# Shaping a minibinder for a Cloeon dipterum lipid-recognition protein

This site on the MD-2-related lipid-recognition domain-containing protein of Cloeon dipterum combines two kinds of chemistry. A hydrophobic stretch of strand and loop lies beside a more polar loop that carries a positive charge. A binder has to cover the greasy side chains without stranding polar groups away from water or a hydrogen-bond partner.

Target sequence: MKYFLLLLAVAASVHATEVRPCQQGVKFAEDDVKITNCAVPPCRLRQKSKVGVEIKLKPAENIKSLTTNVFAVVFGVPLPFVGVDGTDACGNIYNADGTTKVGCPLRAGEEYVYKNAFDVLNSYPRIKVDVSWSLSDGSIFNEKVYHCFKIQSRITS

Starting design, a helical minibinder of 87 residues: METAKEMIKEMKELAKEKGLTFFLKQAEIIEKNISEDEDVEELARLFLVILRQVGLFDGNKELHKKYAEEIKEKFGIDIDIDELFSN

All structures and binding effects described here are predicted by computation, and none is measured. Each variant is compared with the baseline, the best design up to that point.

## I34V/E42R

The binder's Ile34, in a loop, rests against target Phe75. Its Glu42, on helix 3, lies against target Arg126, forming a salt bridge and a hydrogen bond to that residue's backbone. Swapping them for valine and arginine brings a large predicted loss.

The variant has no reliable placement on the target. Repulsion between the two arginines is a plausible cause, though neither swap is tested alone.

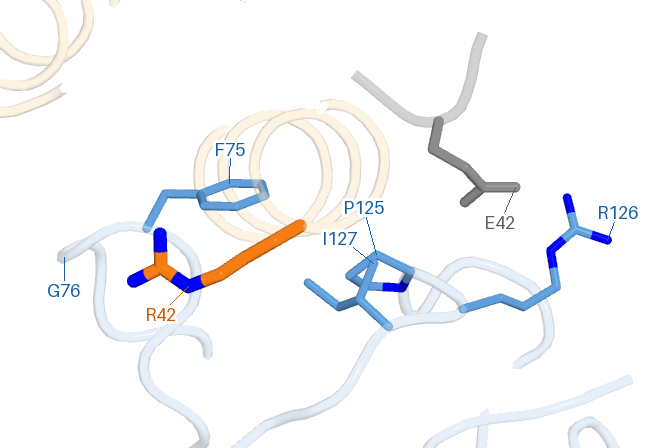
E42R laid onto the baseline pose near target Phe75 and Arg126, with the old side chain gray, the new one orange and target residues blue. Here and below, any dashes link polar atoms that lie close in one sampled model; the text follows the consensus of the predictions, so the two can differ.

## I29L/I34A/E42Q

On binder helix 2, Ile29 touches target Gly76 and Val77. It becomes leucine, while alanine replaces Ile34 beside target Phe75 and glutamine replaces Glu42 beside target Arg126. The modelled interaction gets much weaker.

No dependable pose emerges. Thinner cover over Phe75 may combine with the missing charge, but no single swap can be blamed.

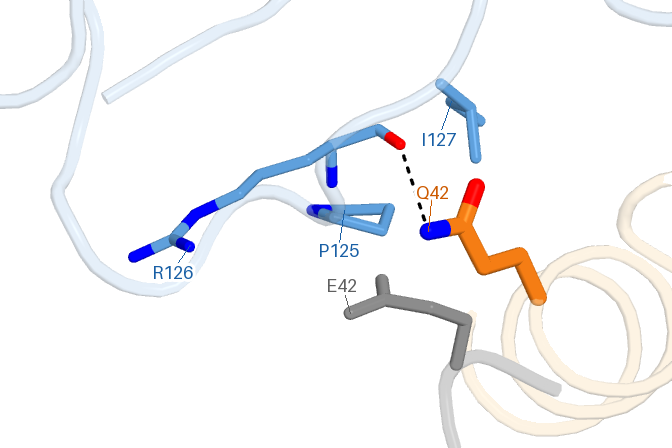
E42Q beside target Pro125, Arg126 and Ile127.

## I29V/E42L/E83I

Valine shortens binder Ile29 at target Gly76 and Val77. Two binder glutamates turn hydrophobic: Glu42, the partner of target Arg126, and Glu83 on helix 5, which hydrogen-bonds to target Asn122. This variant underperforms badly in silico.

Its position on the target is uncertain. Leucine and isoleucine side chains cannot hydrogen-bond, which probably suits the polar loop poorly.

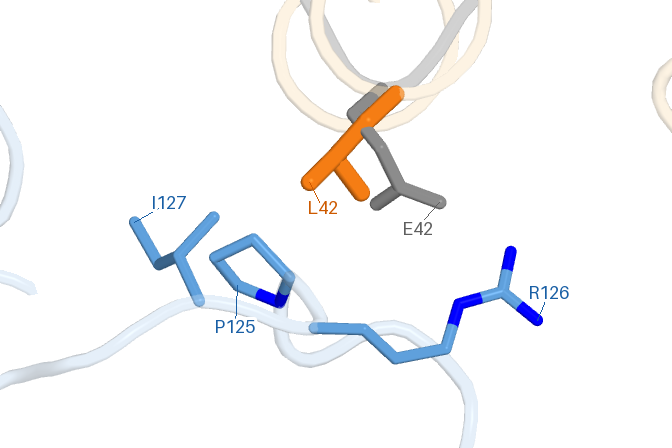
E42L laid onto the baseline pose, with target Pro125, Arg126 and Ile127.

## Q26D/E42A/R45I

Binder Gln26 touches target Val77, and Glu42 pairs with target Arg126. The binder's Arg45 sits near that same positive charge while hydrogen-bonding to the backbone of target Asn122. With aspartate, alanine and isoleucine in their places, the predicted loss is large.

There is no trustworthy pose to inspect. Any relief from charge repulsion may be outweighed by lost hydrogen bonds or by placing an acid beside Val77.

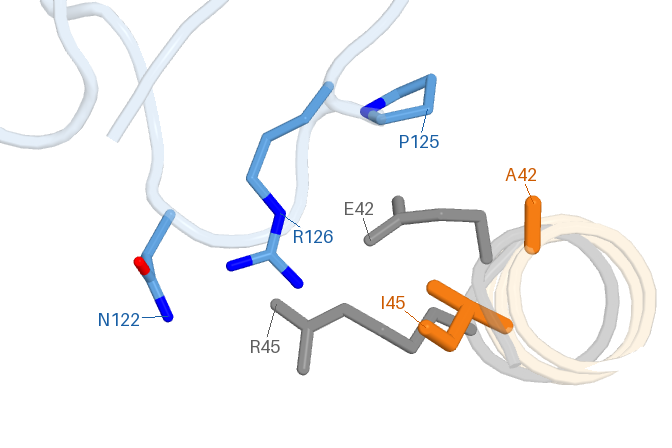
R45I and E42A laid onto the baseline pose, with target Asn122, Pro125 and Arg126.

## E38R/L84F

The binder's loop residue Glu38, against target Phe75, reverses its charge, and its Leu84, against target Ser123, becomes aromatic. The result is a far weaker modelled interaction, so the starting design remains the baseline.

Without a credible pose, the cause is open. The ring might crowd Ser123, or the added positive charge might be unwelcome near this site.

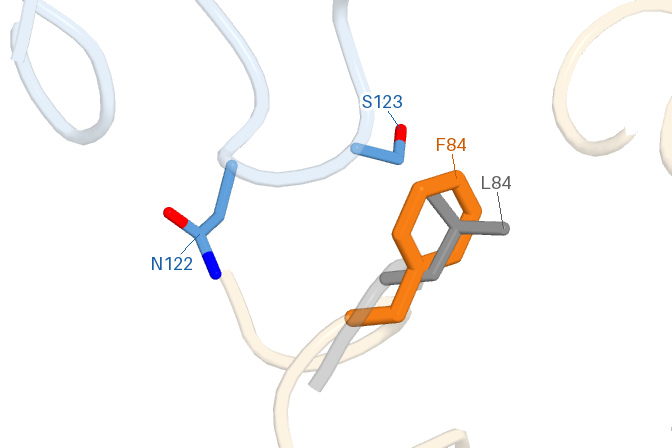
L84F with target Asn122 and Ser123.

## I34V/L56I/D58S

Binder Ile34, on target Phe75, is trimmed to valine. Leu56 and Asp58, helix 3 residues with no lasting target contact, become isoleucine and serine. The variant outperforms the start by a wide margin in silico, and all three swaps enter the baseline.

Val34 keeps its contact with Phe75, and Ile56 reaches target Val82. Binder Arg45 and Leu46 now meet target Pro125, and Leu46 also meets Ile127. The binder gives up Val49's contact with target Ser123 and Glu83's hydrogen bonds to target Asn122. Broader hydrophobic packing along helix 3 likely outweighs these losses, though the credit belongs to the swaps as a set.

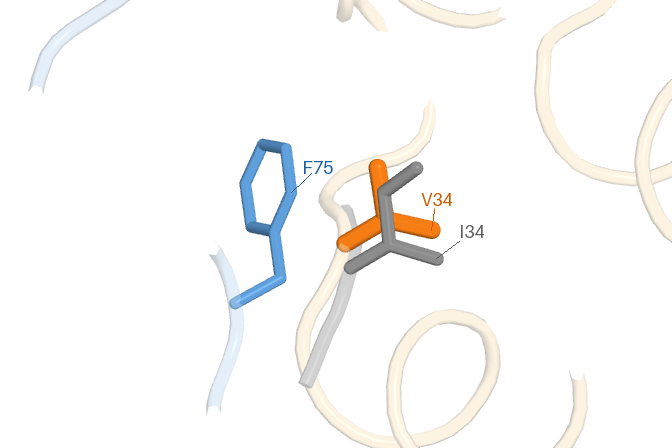
I34V beside target Phe75.

## L43I/N87Q

Leu43 on binder helix 3 only grazes target Phe75, and the terminal Asn87 hardly reaches target Val82 and Leu121. Isoleucine and glutamine here yield a predicted gain, and both are carried forward.

Ile43 settles against Phe75, while Gln87 lies against Val82 and Leu121 and hydrogen-bonds to target Tyr124. Different branching and a longer amide side chain plausibly close small gaps. Binder Asp80 and Glu83 also gain hydrogen bonds to target Ser123 and Asn122 respectively, although binder Phe57 leaves target Pro80.

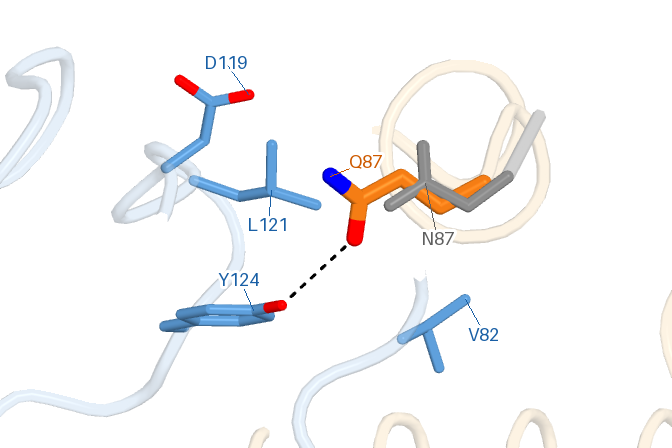
N87Q among target Val82, Asp119, Leu121 and Tyr124.

## M11I/E41D

Neither Met11 on binder helix 1 nor Glu41 on helix 3 keeps contact with the target. When they become isoleucine and aspartate, the modelled interaction weakens sharply.

The new residues make no stable contact either, but the binder shifts. Its Leu46 leaves target Ile127, and its Asp80 and Glu83 lose hydrogen bonds to the polar loop. Both replacements favor helices less, so the effect may pass through the binder's fold.

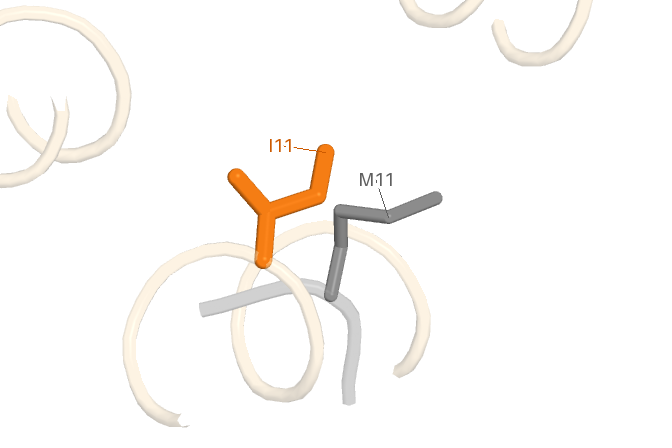
M11I with the old binder laid onto the new pose and no target residue close enough to draw.

## E42T/E83D

These swaps shorten two polar binder side chains. Glu42 lies against target Arg126 and bonds to its backbone, while Glu83 hydrogen-bonds to target Asn122 and Ser123. A large predicted loss follows.

Thr42 merely brushes target Pro125 and Ile127, and Asp83 holds no contact. Binder Val34 and Leu46 lose packing too. Since aspartate keeps the charge, insufficient reach is a reasonable explanation.

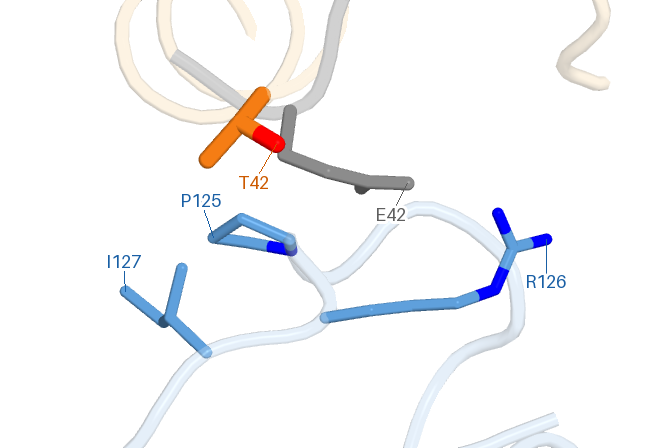
E42T near target Pro125, Arg126 and Ile127.

## E10Q/L63E/G76N

The binder's Glu10 on helix 1, Leu63 on helix 4 and its own Gly76 in a loop all lack a regular target partner. Swapping in glutamine, glutamate and asparagine leaves predicted binding about level, and the baseline stands.

The replacements also stay off the interface, which may be why they are tolerated.

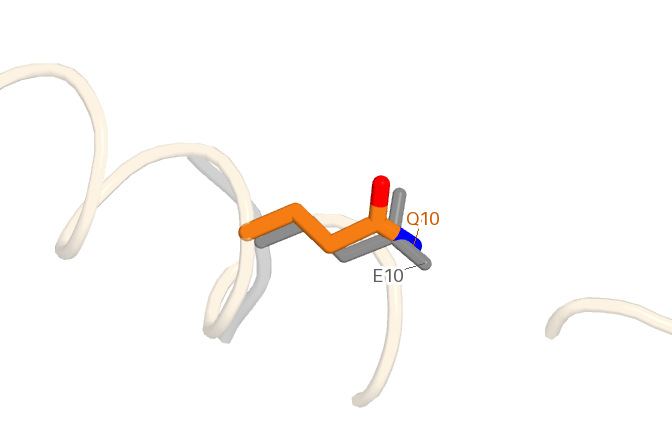
E10Q, with no target residue near enough to show.

## K25E/R45K/Q53I

Binder Lys25, with no persistent target contact, becomes glutamate. Lysine replaces Arg45, which rests on target Pro125 near Arg126, and isoleucine replaces Gln53, which hydrogen-bonds from helix 3 to the backbone of target Pro80. In silico, the variant underperforms heavily.

The pose moves. Lys45 loses Pro125 but stays near the like charge, and Ile53 only skims target Leu79. Binder Leu46, Ile50 and Ile56 all lose hydrophobic contacts, suggesting that the original residues help seat helix 3.

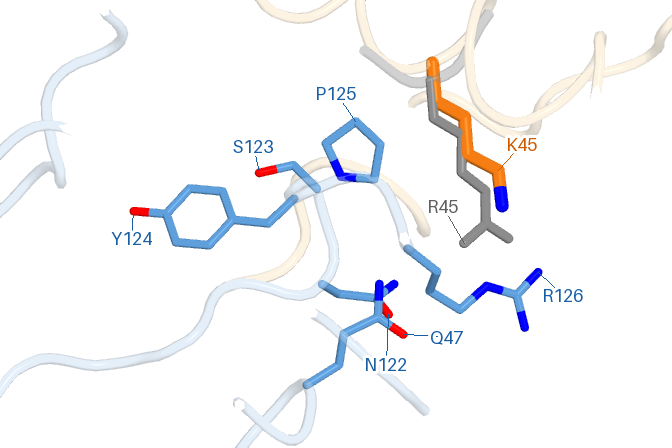
R45K with target Gln47 and the loop from Asn122 to Arg126.

## M7A/Q26P

Alanine replaces binder Met7, a helix 1 residue off the interface, and proline replaces Gln26, which touches target Val77. The modelled interaction gets weaker.

Pro26 still touches Val77, yet contacts with target Ile127, Val82 and Ser123 are lost elsewhere. Proline may distort helix 2, or the small alanine may loosen the binder's core.

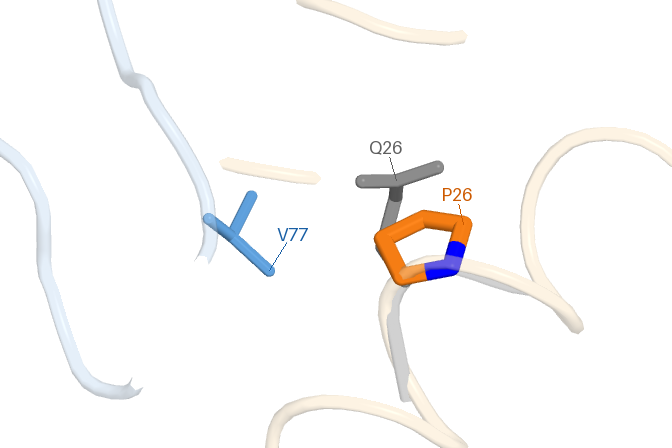
Q26P beside target Val77.

## R45K/Q53I

This pair returns with binder Lys25 intact, altering only Arg45, on target Pro125, and Gln53, bonded to target Pro80. The predicted loss is again large.

No convincing pose is found. The pair is damaging without K25E, possibly because isoleucine cannot supply the hydrogen bond, though lysine's share is unresolved.

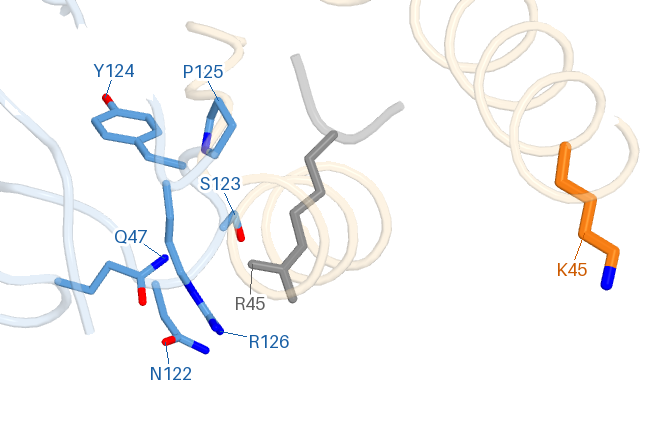
R45K laid onto the baseline pose, with target Gln47 and Asn122 through Arg126.

## I8V/R45K/Q53I

The same swaps facing target Pro125 and Pro80 are joined by valine at binder Ile8, which has no consistent target contact from helix 1. The variant falls far short of the baseline in silico.

Here Lys45 keeps Pro125, and Ile53 lies against target Leu79 and Pro80. However, the hydrogen bond to Pro80 is gone, as is the one from binder Asp80 to target Ser123. The new packing apparently does not make up for them.

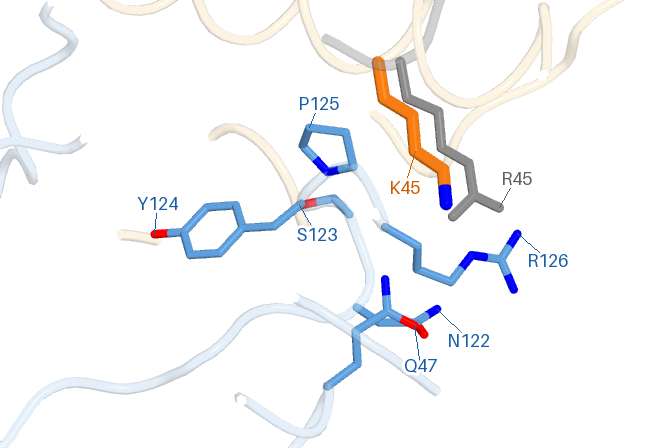
R45K alongside target Gln47, Pro125 and Arg126.

## F22I/I29T/E42Q

On binder helix 2, Phe22 has no regular target contact and becomes isoleucine, while Ile29, against target Gly76 and Val77, becomes threonine. Glutamine replaces Glu42 at target Arg126. Predicted binding is essentially unchanged, and the swaps are not kept.

Thr29 retains both contacts, and Gln42 preserves the packing and backbone hydrogen bond at Arg126. In this baseline, length and hydrogen bonding seem to matter more at position 42 than charge. The earlier loss with E42Q may reflect its companion swaps or the different starting interface.

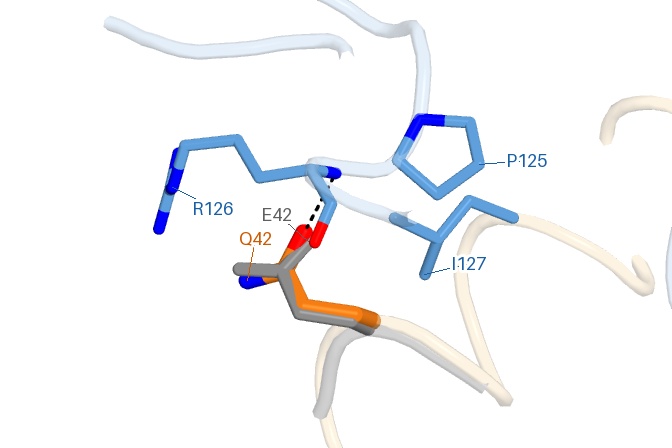
E42Q with target Pro125, Arg126 and Ile127.

## E38Q/L84K

Binder Glu38, on target Phe75, becomes neutral glutamine, and Leu84, on target Ser123, becomes charged lysine. This variant underperforms in silico.

Gln38 still meets Phe75, but Lys84 loses touch with the target. Binder Leu46 trades target Pro125 and Ile127 for Leu79, Arg45 gains target Tyr124, and Asp80 moves its hydrogen bond from target Ser123 to Asn122. Losing the leucine may drive this rearrangement, but that swap is not isolated.

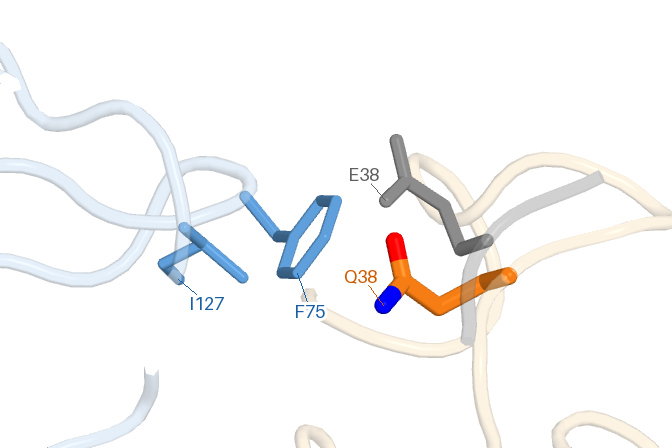
E38Q near target Phe75 and Ile127.

## I34V/L43I/L56I/D58S/N87Q and what the target favors

The best design overall carries these five swaps and far outperforms the start in silico, with a confidently predicted interface.

Final sequence: METAKEMIKEMKELAKEKGLTFFLKQAEIIEKNVSEDEDVEEIARLFLVILRQVGIFSGNKELHKKYAEEIKEKFGIDIDIDELFSQ

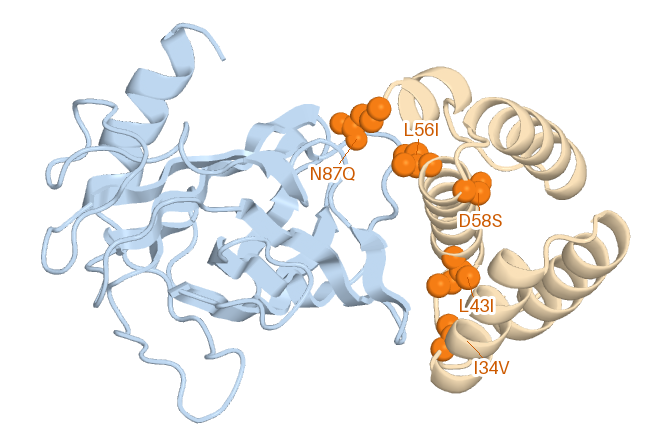
The whole final complex, with the target pale blue, the binder pale orange and side chains that differ from the start as orange spheres.

The predictions favor broad aliphatic cover of the target's hydrophobic residues. Binder Ile30, Val34, Ile43 and Leu46 surround target Phe75, helped by Glu38 and by Asn33, which bonds to its backbone. Binder positions 26, 29 and 30 cover target Val77. Along helix 3, Leu46 also reaches target Pro125 and Ile127, Ile50 meets target Leu79, and Ile56 meets target Val82.

They also favor polar side chains long enough to reach their partners: glutamate or glutamine at binder position 42 for the backbone of target Arg126, Gln53 for that of target Pro80, Glu83 for target Asn122 and Ser123, and Gln87 for target Tyr124. Binder Arg45 and Leu84 are worth keeping for their packing on the polar loop.

The modelled losses argue against short or hydrophobic residues at binder positions 42 and 83, arginine at 42, the R45K/Q53I pair, and aromatic or positive replacements for Leu84. Swaps that could unsettle the helices deserve caution even away from the interface. Every variant combines swaps, so these preferences for individual positions remain inferences.